Interviewer: The target is serine--tRNA ligase.

Target sequence: MGVVPDDVIKEKDEEIAKLIKEIGGLVAELRKVSEESQRLELINKITEKERDLRAVRQAKGRLCAVLPKVQKLW

Starting nanobody: ELQLVESGGGLVQAGGSLTVSCAASGFSVSGYTMHWSRQAPGKERELVATIFATGITVYADTVKGRFTISRDNAKNTLYLQMNSLKPEDTAMYYCARYEGGPGAGIYWGQGTQVTVSG

Here is the predicted structure of the unmutated complex.
């Protein structure tokens, strides 16, 4: 019972951390780029990653609502 | 229906400050990447400031340190605070929503004129 729900939540947390790190790298790159079309490309990539991040957070929220009880202090 | 309405432009002396606003309807500004762009007569449109859904902000080199993009999610309004204004900042200012991915579009309002005189 307990191991599978924890493993799934941990996978979602790892996806979230990876997306946050990827977004940070793209923002750092965007701050170095002056050419308008390249800046727009990076803005698009960041926006898409933010959509992915929101989707993973929503998926995690649904799992926590189904799993009884304790939202672990993770 | 999606709407963006810019306001707050005007005539200001060099060195002065001005805040322009963008009232959004049909969507929540907190969920999208939002921009301010500007266009001076005879020049190409320039992306001035961007605020991402996470709240991260980025600016064009020409305005960095002088301009601040922000939003008020309760009022569903985007702002651009402009300080230390120069005649070169004279332009029509537009807010825009940016969407990535298939079918993505950029939504513009009518713009608000900012004129900086020496």

Designer: Every structure and outcome here comes from computational prediction, not from measurement.

Interviewer: The first trial is F52E+E99Q, numbering sequentially along each chain. The binder's Phe52, in CDR2, rests against the target's Leu30, Ile43, Ile46 and Glu50, while Glu99 in CDR3 grazes target Asn44 and Arg51. What happens?

Designer: Predicted affinity decreases sharply, and the parent stays. No reliable bound arrangement emerges. A carboxylate probably suits neither that hydrophobic patch nor the acidic Glu50, although the two replacements aren't separated.

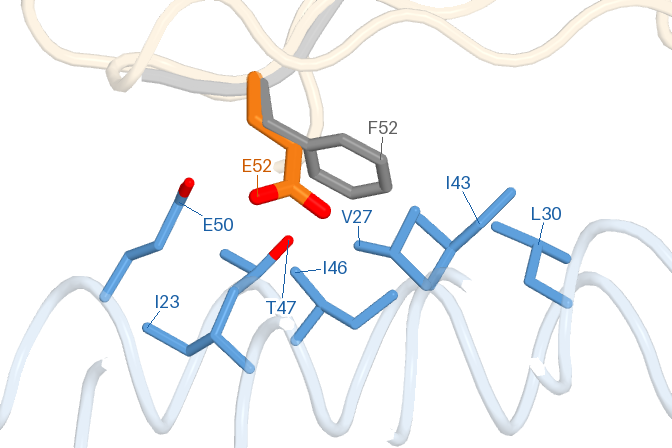
F52E laid onto the parent's pose near target Leu30, Ile43, Ile46 and Glu50, with the old side chain gray, the new one orange and target residues blue. Only one of the repeated predictions is pictured each time, with dashes for its possible hydrogen bonds; some don't hold up in repeat predictions, and the text doesn't count them.

Interviewer: What about G31L+G100A? Gly31 in CDR1 only brushes target Arg54, and Gly100 in CDR3 has a backbone hydrogen bond with target Arg51.

Designer: The modelled interface improves, so this becomes the parent. Ala100 keeps that bond and also sits against the target's Asn44, Thr47 and Glu48, while Leu31 still hardly reaches Arg54. The added methyl may fill a small gap along the helix, but I can't credit either replacement alone.

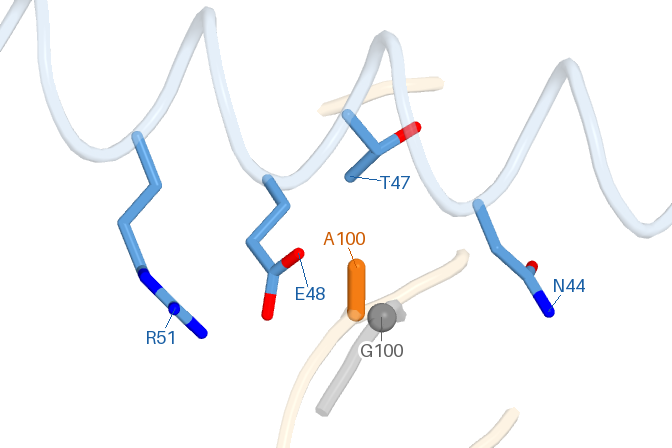
G100A beside target Asn44, Thr47, Glu48 and Arg51.

Interviewer: Ala104 in CDR3 has no consistent contact with the target. What does A104Y do?

Designer: Predicted affinity is essentially unchanged, and the parent is kept. Tyr104 skims target Asn44, and the binder's Gly101 gains a backbone hydrogen bond to that residue. The ring seems to bury too little surface to matter.

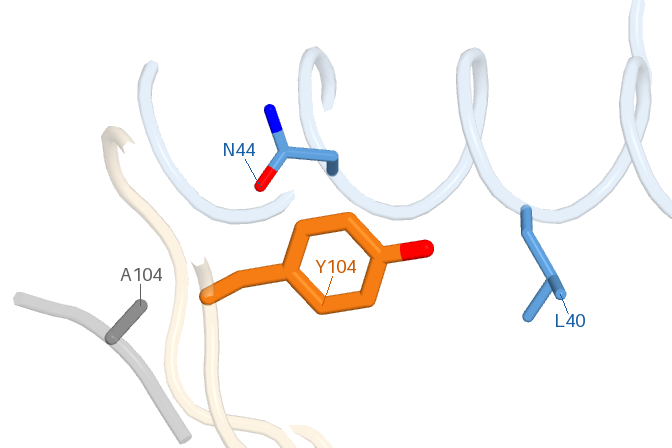
A104Y near target Leu40 and Asn44, with the parent laid onto the new pose.

Interviewer: Next is T33K. Thr33 in CDR1 lies against target Thr47 and hydrogen-bonds to it.

Designer: That is a far poorer predicted binder, so Thr33 stays. The model can't place the variant with confidence. Threonine offers a hydroxyl close to the backbone, and a long, charged lysine probably can't fit the same space or reproduce that bond.

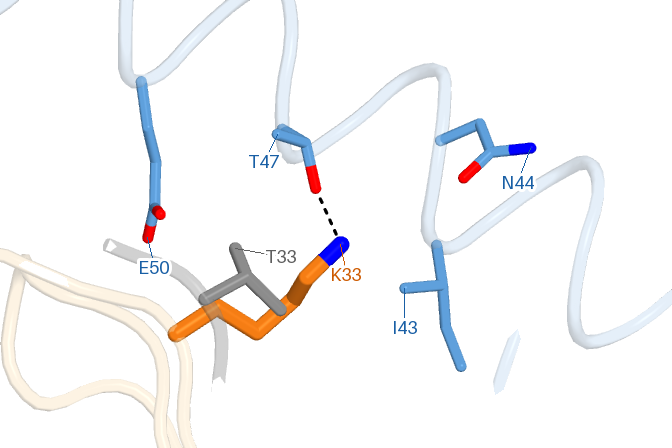
T33K with target Ile43, Asn44, Thr47 and Glu50.

Interviewer: And T33Q+F52Y+V58D? Thr33 bonds to target Thr47, Phe52 covers the hydrophobic patch, and Val58 in CDR2 touches target Leu30.

Designer: The modelled interface deteriorates severely, and none of these is kept. There is no trustworthy pose to read contacts from. A hydroxyl and a charge introduced beside nonpolar target residues could be costly to bury, and glutamine may be too long, but their shares are unknown.

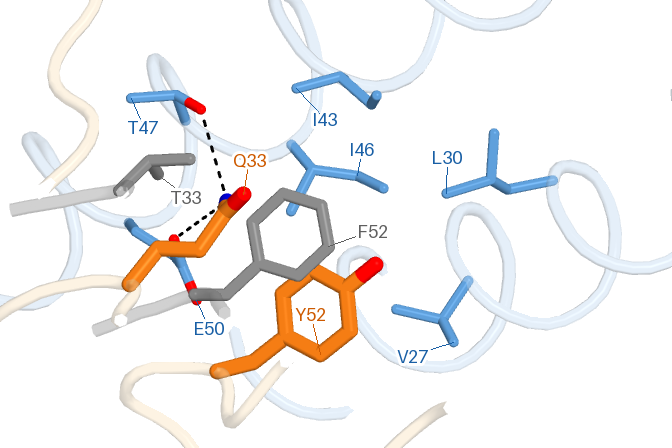
F52Y and T33Q among target Leu30, Ile43, Ile46, Thr47 and Glu50.

Interviewer: His35 in CDR1 leans on target Ile43. How does H35I fare?

Designer: Predicted affinity increases, and Ile35 joins the parent. It makes no steady target contact itself, though the binder's Gly101 gains a backbone hydrogen bond to target Asn44. The effect may be indirect, through how CDR3 settles; the local contacts don't explain it.

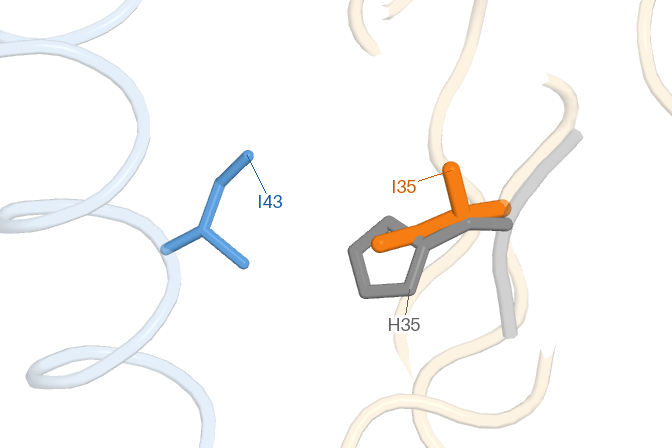
H35I next to target Ile43.

Interviewer: Now take F52M+Y98R+A100V. Phe52 is on its patch, Tyr98 in CDR3 contacts target Ile43, Asn44 and Thr47 with a hydrogen bond to Asn44, and Ala100 meets target Asn44, Thr47 and Glu48.

Designer: Together they are expected to hurt badly, so the parent stands. The binder's placement becomes uncertain. Exchanging two rings for flexible chains may lose shape complementarity, and branched valine could crowd the helix, though no single cause is isolated.

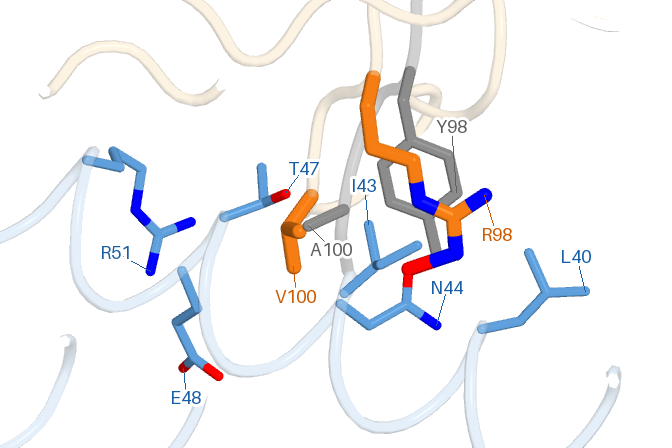
A100V and Y98R near target Ile43, Asn44, Thr47 and Glu48.

Interviewer: F52R+T54I+Y98W changes those same two aromatic contacts, plus Thr54 in CDR2, which touches target Glu50 and makes both backbone and side-chain hydrogen bonds with it. The result?

Designer: A large decrease in predicted affinity, and the variant is dropped. Again no dependable complex is modelled. Isoleucine lacks threonine's hydroxyl, arginine brings charge to the hydrophobic patch, and tryptophan needs more room. Any of these could contribute.

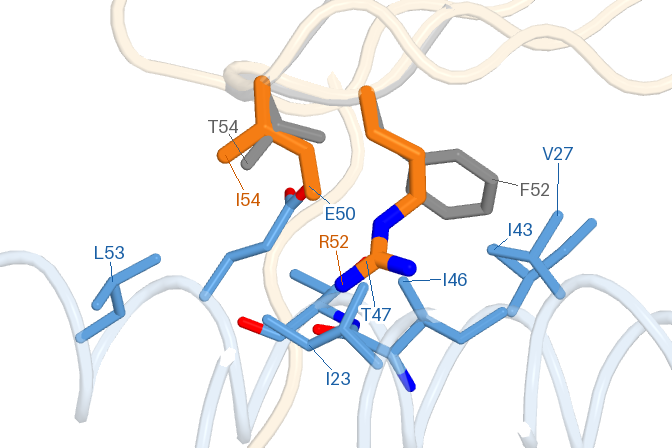
F52R and T54I laid onto the parent's pose near target Ile43, Ile46, Glu50 and Leu53.

Interviewer: Ile56 in CDR2 sits against target Val27. What comes of I56Y?

Designer: It is a poorer predicted binder, so Ile56 remains. Tyr56 reaches the target's Ile23 and Gly24 as well as Val27. Touching more residues needn't mean fitting better, and the ring may match this helix surface less well than isoleucine does.

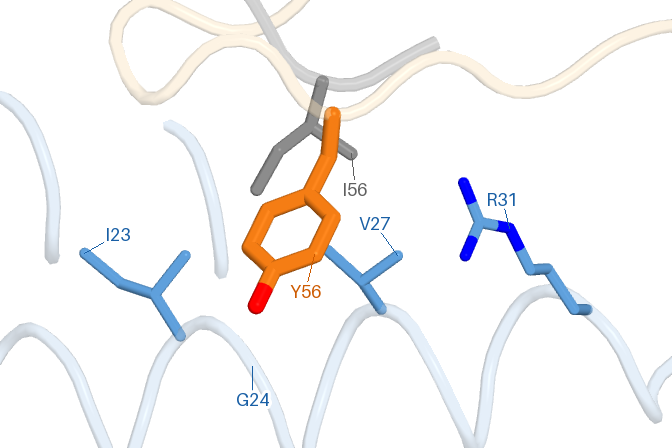
I56Y alongside target Ile23, Gly24, Val27 and Arg31.

Interviewer: How about L31Q+I56L? In the parent, Leu31 has a backbone hydrogen bond with target Arg54, and Ile56 has its Val27 contact.

Designer: The modelled interface deteriorates, and neither replacement is carried forward. Both interactions survive, and the binder even adds contacts, from Phe52 to target Val27 and from Ala53 to target Glu50. That doesn't explain the decline, though leucine's different branching is one possibility.

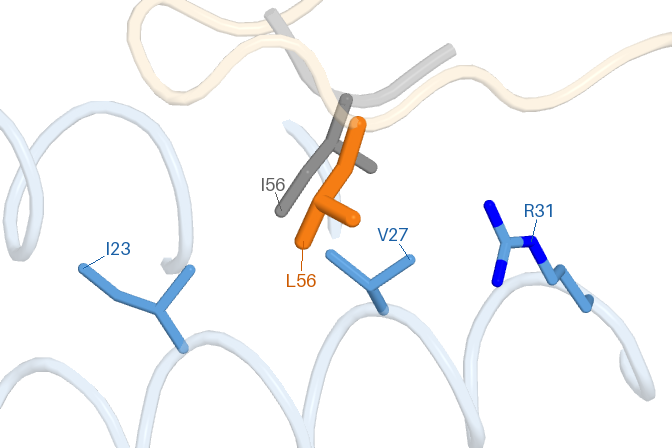
I56L with target Ile23, Val27 and Arg31.

Interviewer: Then comes L31D+Y98F. Leu31 has that backbone bond, and Tyr98 lies along the target helix, hydrogen-bonded to Asn44.

Designer: Predicted affinity holds about level, leaving the parent in place. Asp31 keeps the backbone bond. Phe98 still covers target Ile43, Asn44 and Thr47 but loses the hydrogen bond, and the binder's framework Asp61 loses one to target Ser34. The tyrosine hydroxyl looks dispensable, unless Asp31 compensates.

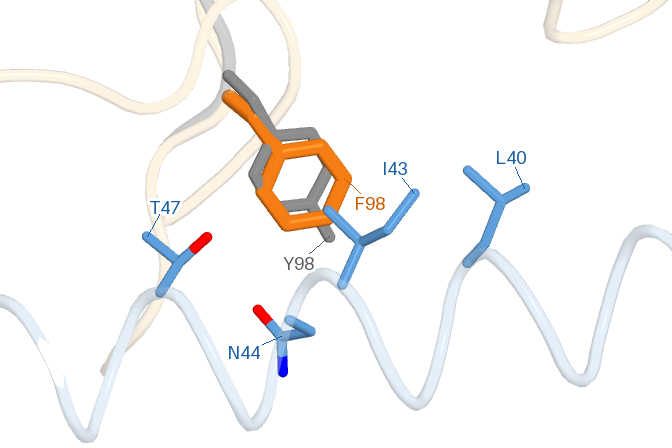
Y98F facing target Leu40, Ile43, Asn44 and Thr47.

Interviewer: Y59L+Y98P alters that same Tyr98, along with Tyr59 in CDR2, which has a backbone hydrogen bond with target Arg39. What is predicted?

Designer: The pair is expected to hurt and isn't kept. Leu59 only grazes Arg39, and Pro98 touches just Ile43. The binder's Thr33 switches from target Thr47 to Glu50, its Phe52 loses Glu50, and its Tyr32 meets target Arg54. Proline's constrained backbone might shift the loops, though Leu59 may share the blame.

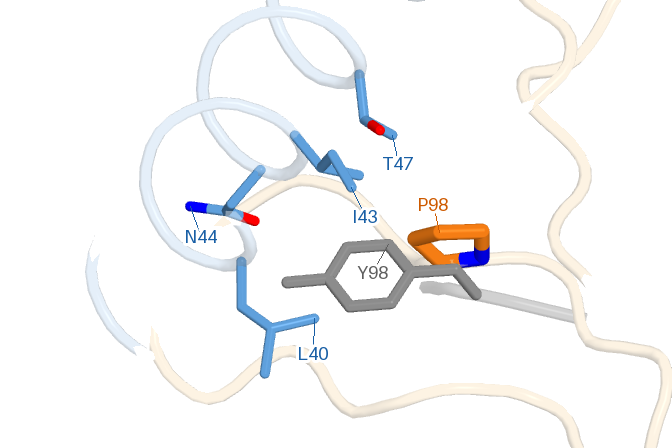
Y98P near target Leu40, Ile43, Asn44 and Thr47.

Interviewer: What about L31Q alone, at the backbone contact with target Arg54?

Designer: The modelled interface is about as good as before, and the parent keeps Leu31. Gln31 makes the same bond, which plausibly depends little on the side chain. This points to I56L as the likely liability in the earlier pair.

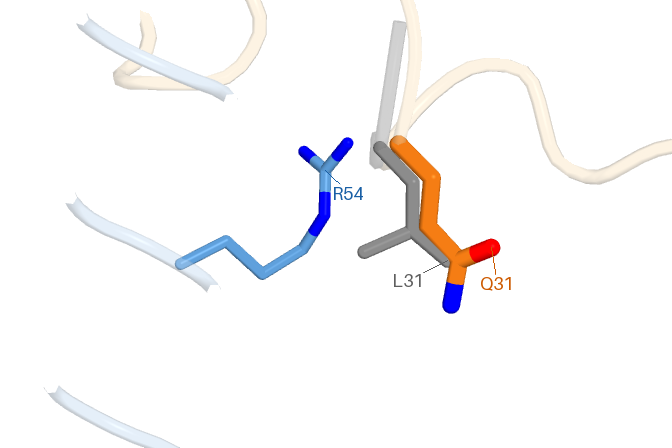
L31Q beside target Arg54.

Interviewer: Consider I35H+Y98H+G105K. Neither Ile35 nor CDR3's Gly105 steadily touches the target, while Tyr98 contacts its Ile43, Asn44 and Thr47.

Designer: This is a better predicted binder and becomes the parent. His35 regains Ile43, and His98 lies against Ile43 and Asn44, preserving the hydrogen bond to Asn44. Lys105 makes no lasting contact, and the binder's Ala100 loses touch with Asn44. A smaller polar ring at 98 may work well alongside His35, but no replacement is isolated. Since removing His35 was favorable earlier, its value may depend on its neighbors.

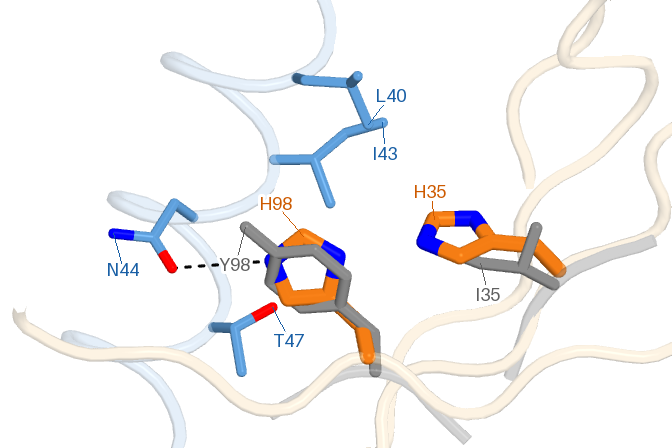
Y98H and I35H with target Leu40, Ile43, Asn44 and Thr47.

Interviewer: What follows from T50I+T57Q+A104N? In CDR2, Thr50 brushes target Ile43 and Thr57 has a backbone hydrogen bond with target Arg31. Ala104 now just reaches target Asn44.

Designer: Predicted affinity decreases steeply, so the parent is unchanged. Ile50 presses on Ile43, Asn104 on Asn44, and Gln57 keeps the backbone bond, while the binder's Ala100 gains target Arg51. However, binder His35 and Leu47 lose their packing against target Ile43 and Glu36, and Tyr59 loses its bond to Arg39. The extra bulk may lever other parts of the interface apart.

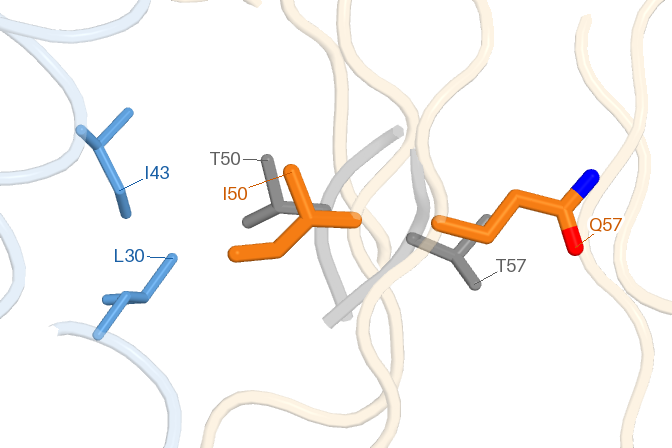
T50I and T57Q near target Leu30 and Ile43.

Interviewer: And H98D? His98 touches target Ile43 and Asn44, with a hydrogen bond to the latter.

Designer: The modelled interface deteriorates greatly, and His98 stays. Asp98 scarcely reaches Ile43, the binder's Gly101 loses its bond to Asn44, and its Leu47 no longer rests on target Glu36. A short, charged group apparently can't cover this surface as the rings of histidine, tyrosine and phenylalanine do.

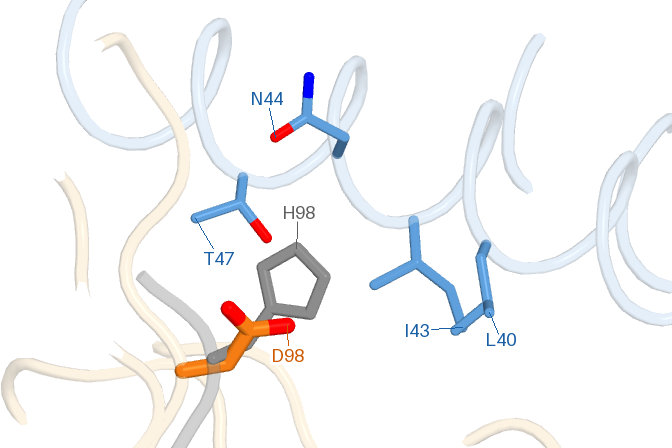
H98D opposite target Leu40, Ile43, Asn44 and Thr47.

Interviewer: Tyr59 has its backbone hydrogen bond with target Arg39. What does Y59F do?

Designer: It is expected to make little difference, so the parent is retained. Phe59 keeps the bond, His98 adds contact with target Thr47, and Gly101 gains a backbone bond to target Glu48. The hydroxyl seems unnecessary for this main-chain interaction.

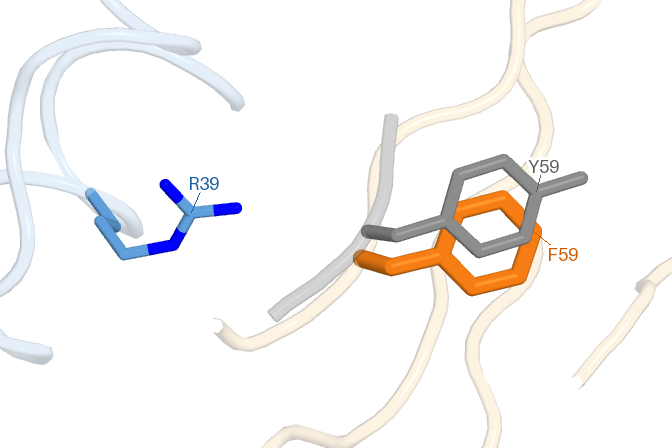
Y59F beside target Arg39.

Interviewer: Which design comes out best overall?

Designer: The current parent, which differs from the start by G31L+Y98H+G100A+G105K. It is a far better predicted binder than the starting nanobody, with a confidently modelled interface.

Its sequence: ELQLVESGGGLVQAGGSLTVSCAASGFSVSLYTMHWSRQAPGKERELVATIFATGITVYADTVKGRFTISRDNAKNTLYLQMNSLKPEDTAMYYCARHEAGPGAKIYWGQGTQVTVSG

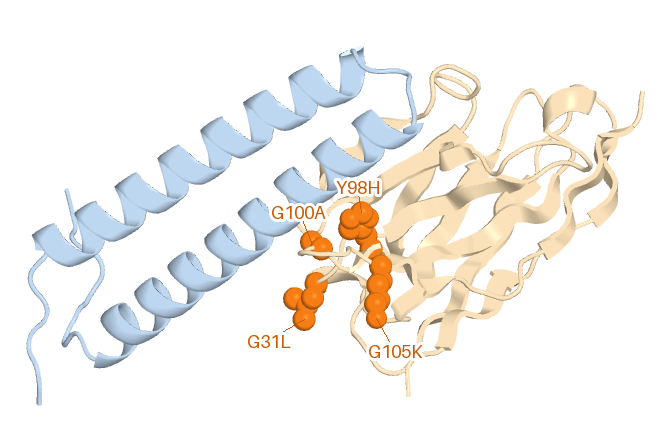
The whole final complex, with the target pale blue, the binder pale orange and side chains that differ from the start as orange spheres.

Interviewer: So what does this target want from a binder?

Designer: The predictions favor a hydrophobic CDR2 face against the target's helices: Phe52 on Leu30, Ile43 and Ile46, Ile56 on Val27, and Val58 on Leu30 and Arg31. Beside it they favor short hydrogen-bonding side chains, with Thr33 meeting target Thr47 and Thr54 meeting target Glu50. The case for Phe52, Thr54 and Val58 rests on contacts and combined replacements only.

In CDR3, they favor a modest aromatic ring at 98 over target Ile43 and Asn44, and small residues near the helix, as in Ala100 and Gly101. Backbone hydrogen bonds at binder positions 31, 47, 53, 57, 59 and 101 support the interface, and position 31 accepts quite varied side chains.

They argue against lysine at 33, aspartate at 98, and tyrosine or probably leucine at 56. With less certainty, they also disfavor charge at 52 or 58, proline at 98, and added bulk at 50, 57 and 104 together, where new contacts come at the expense of existing ones.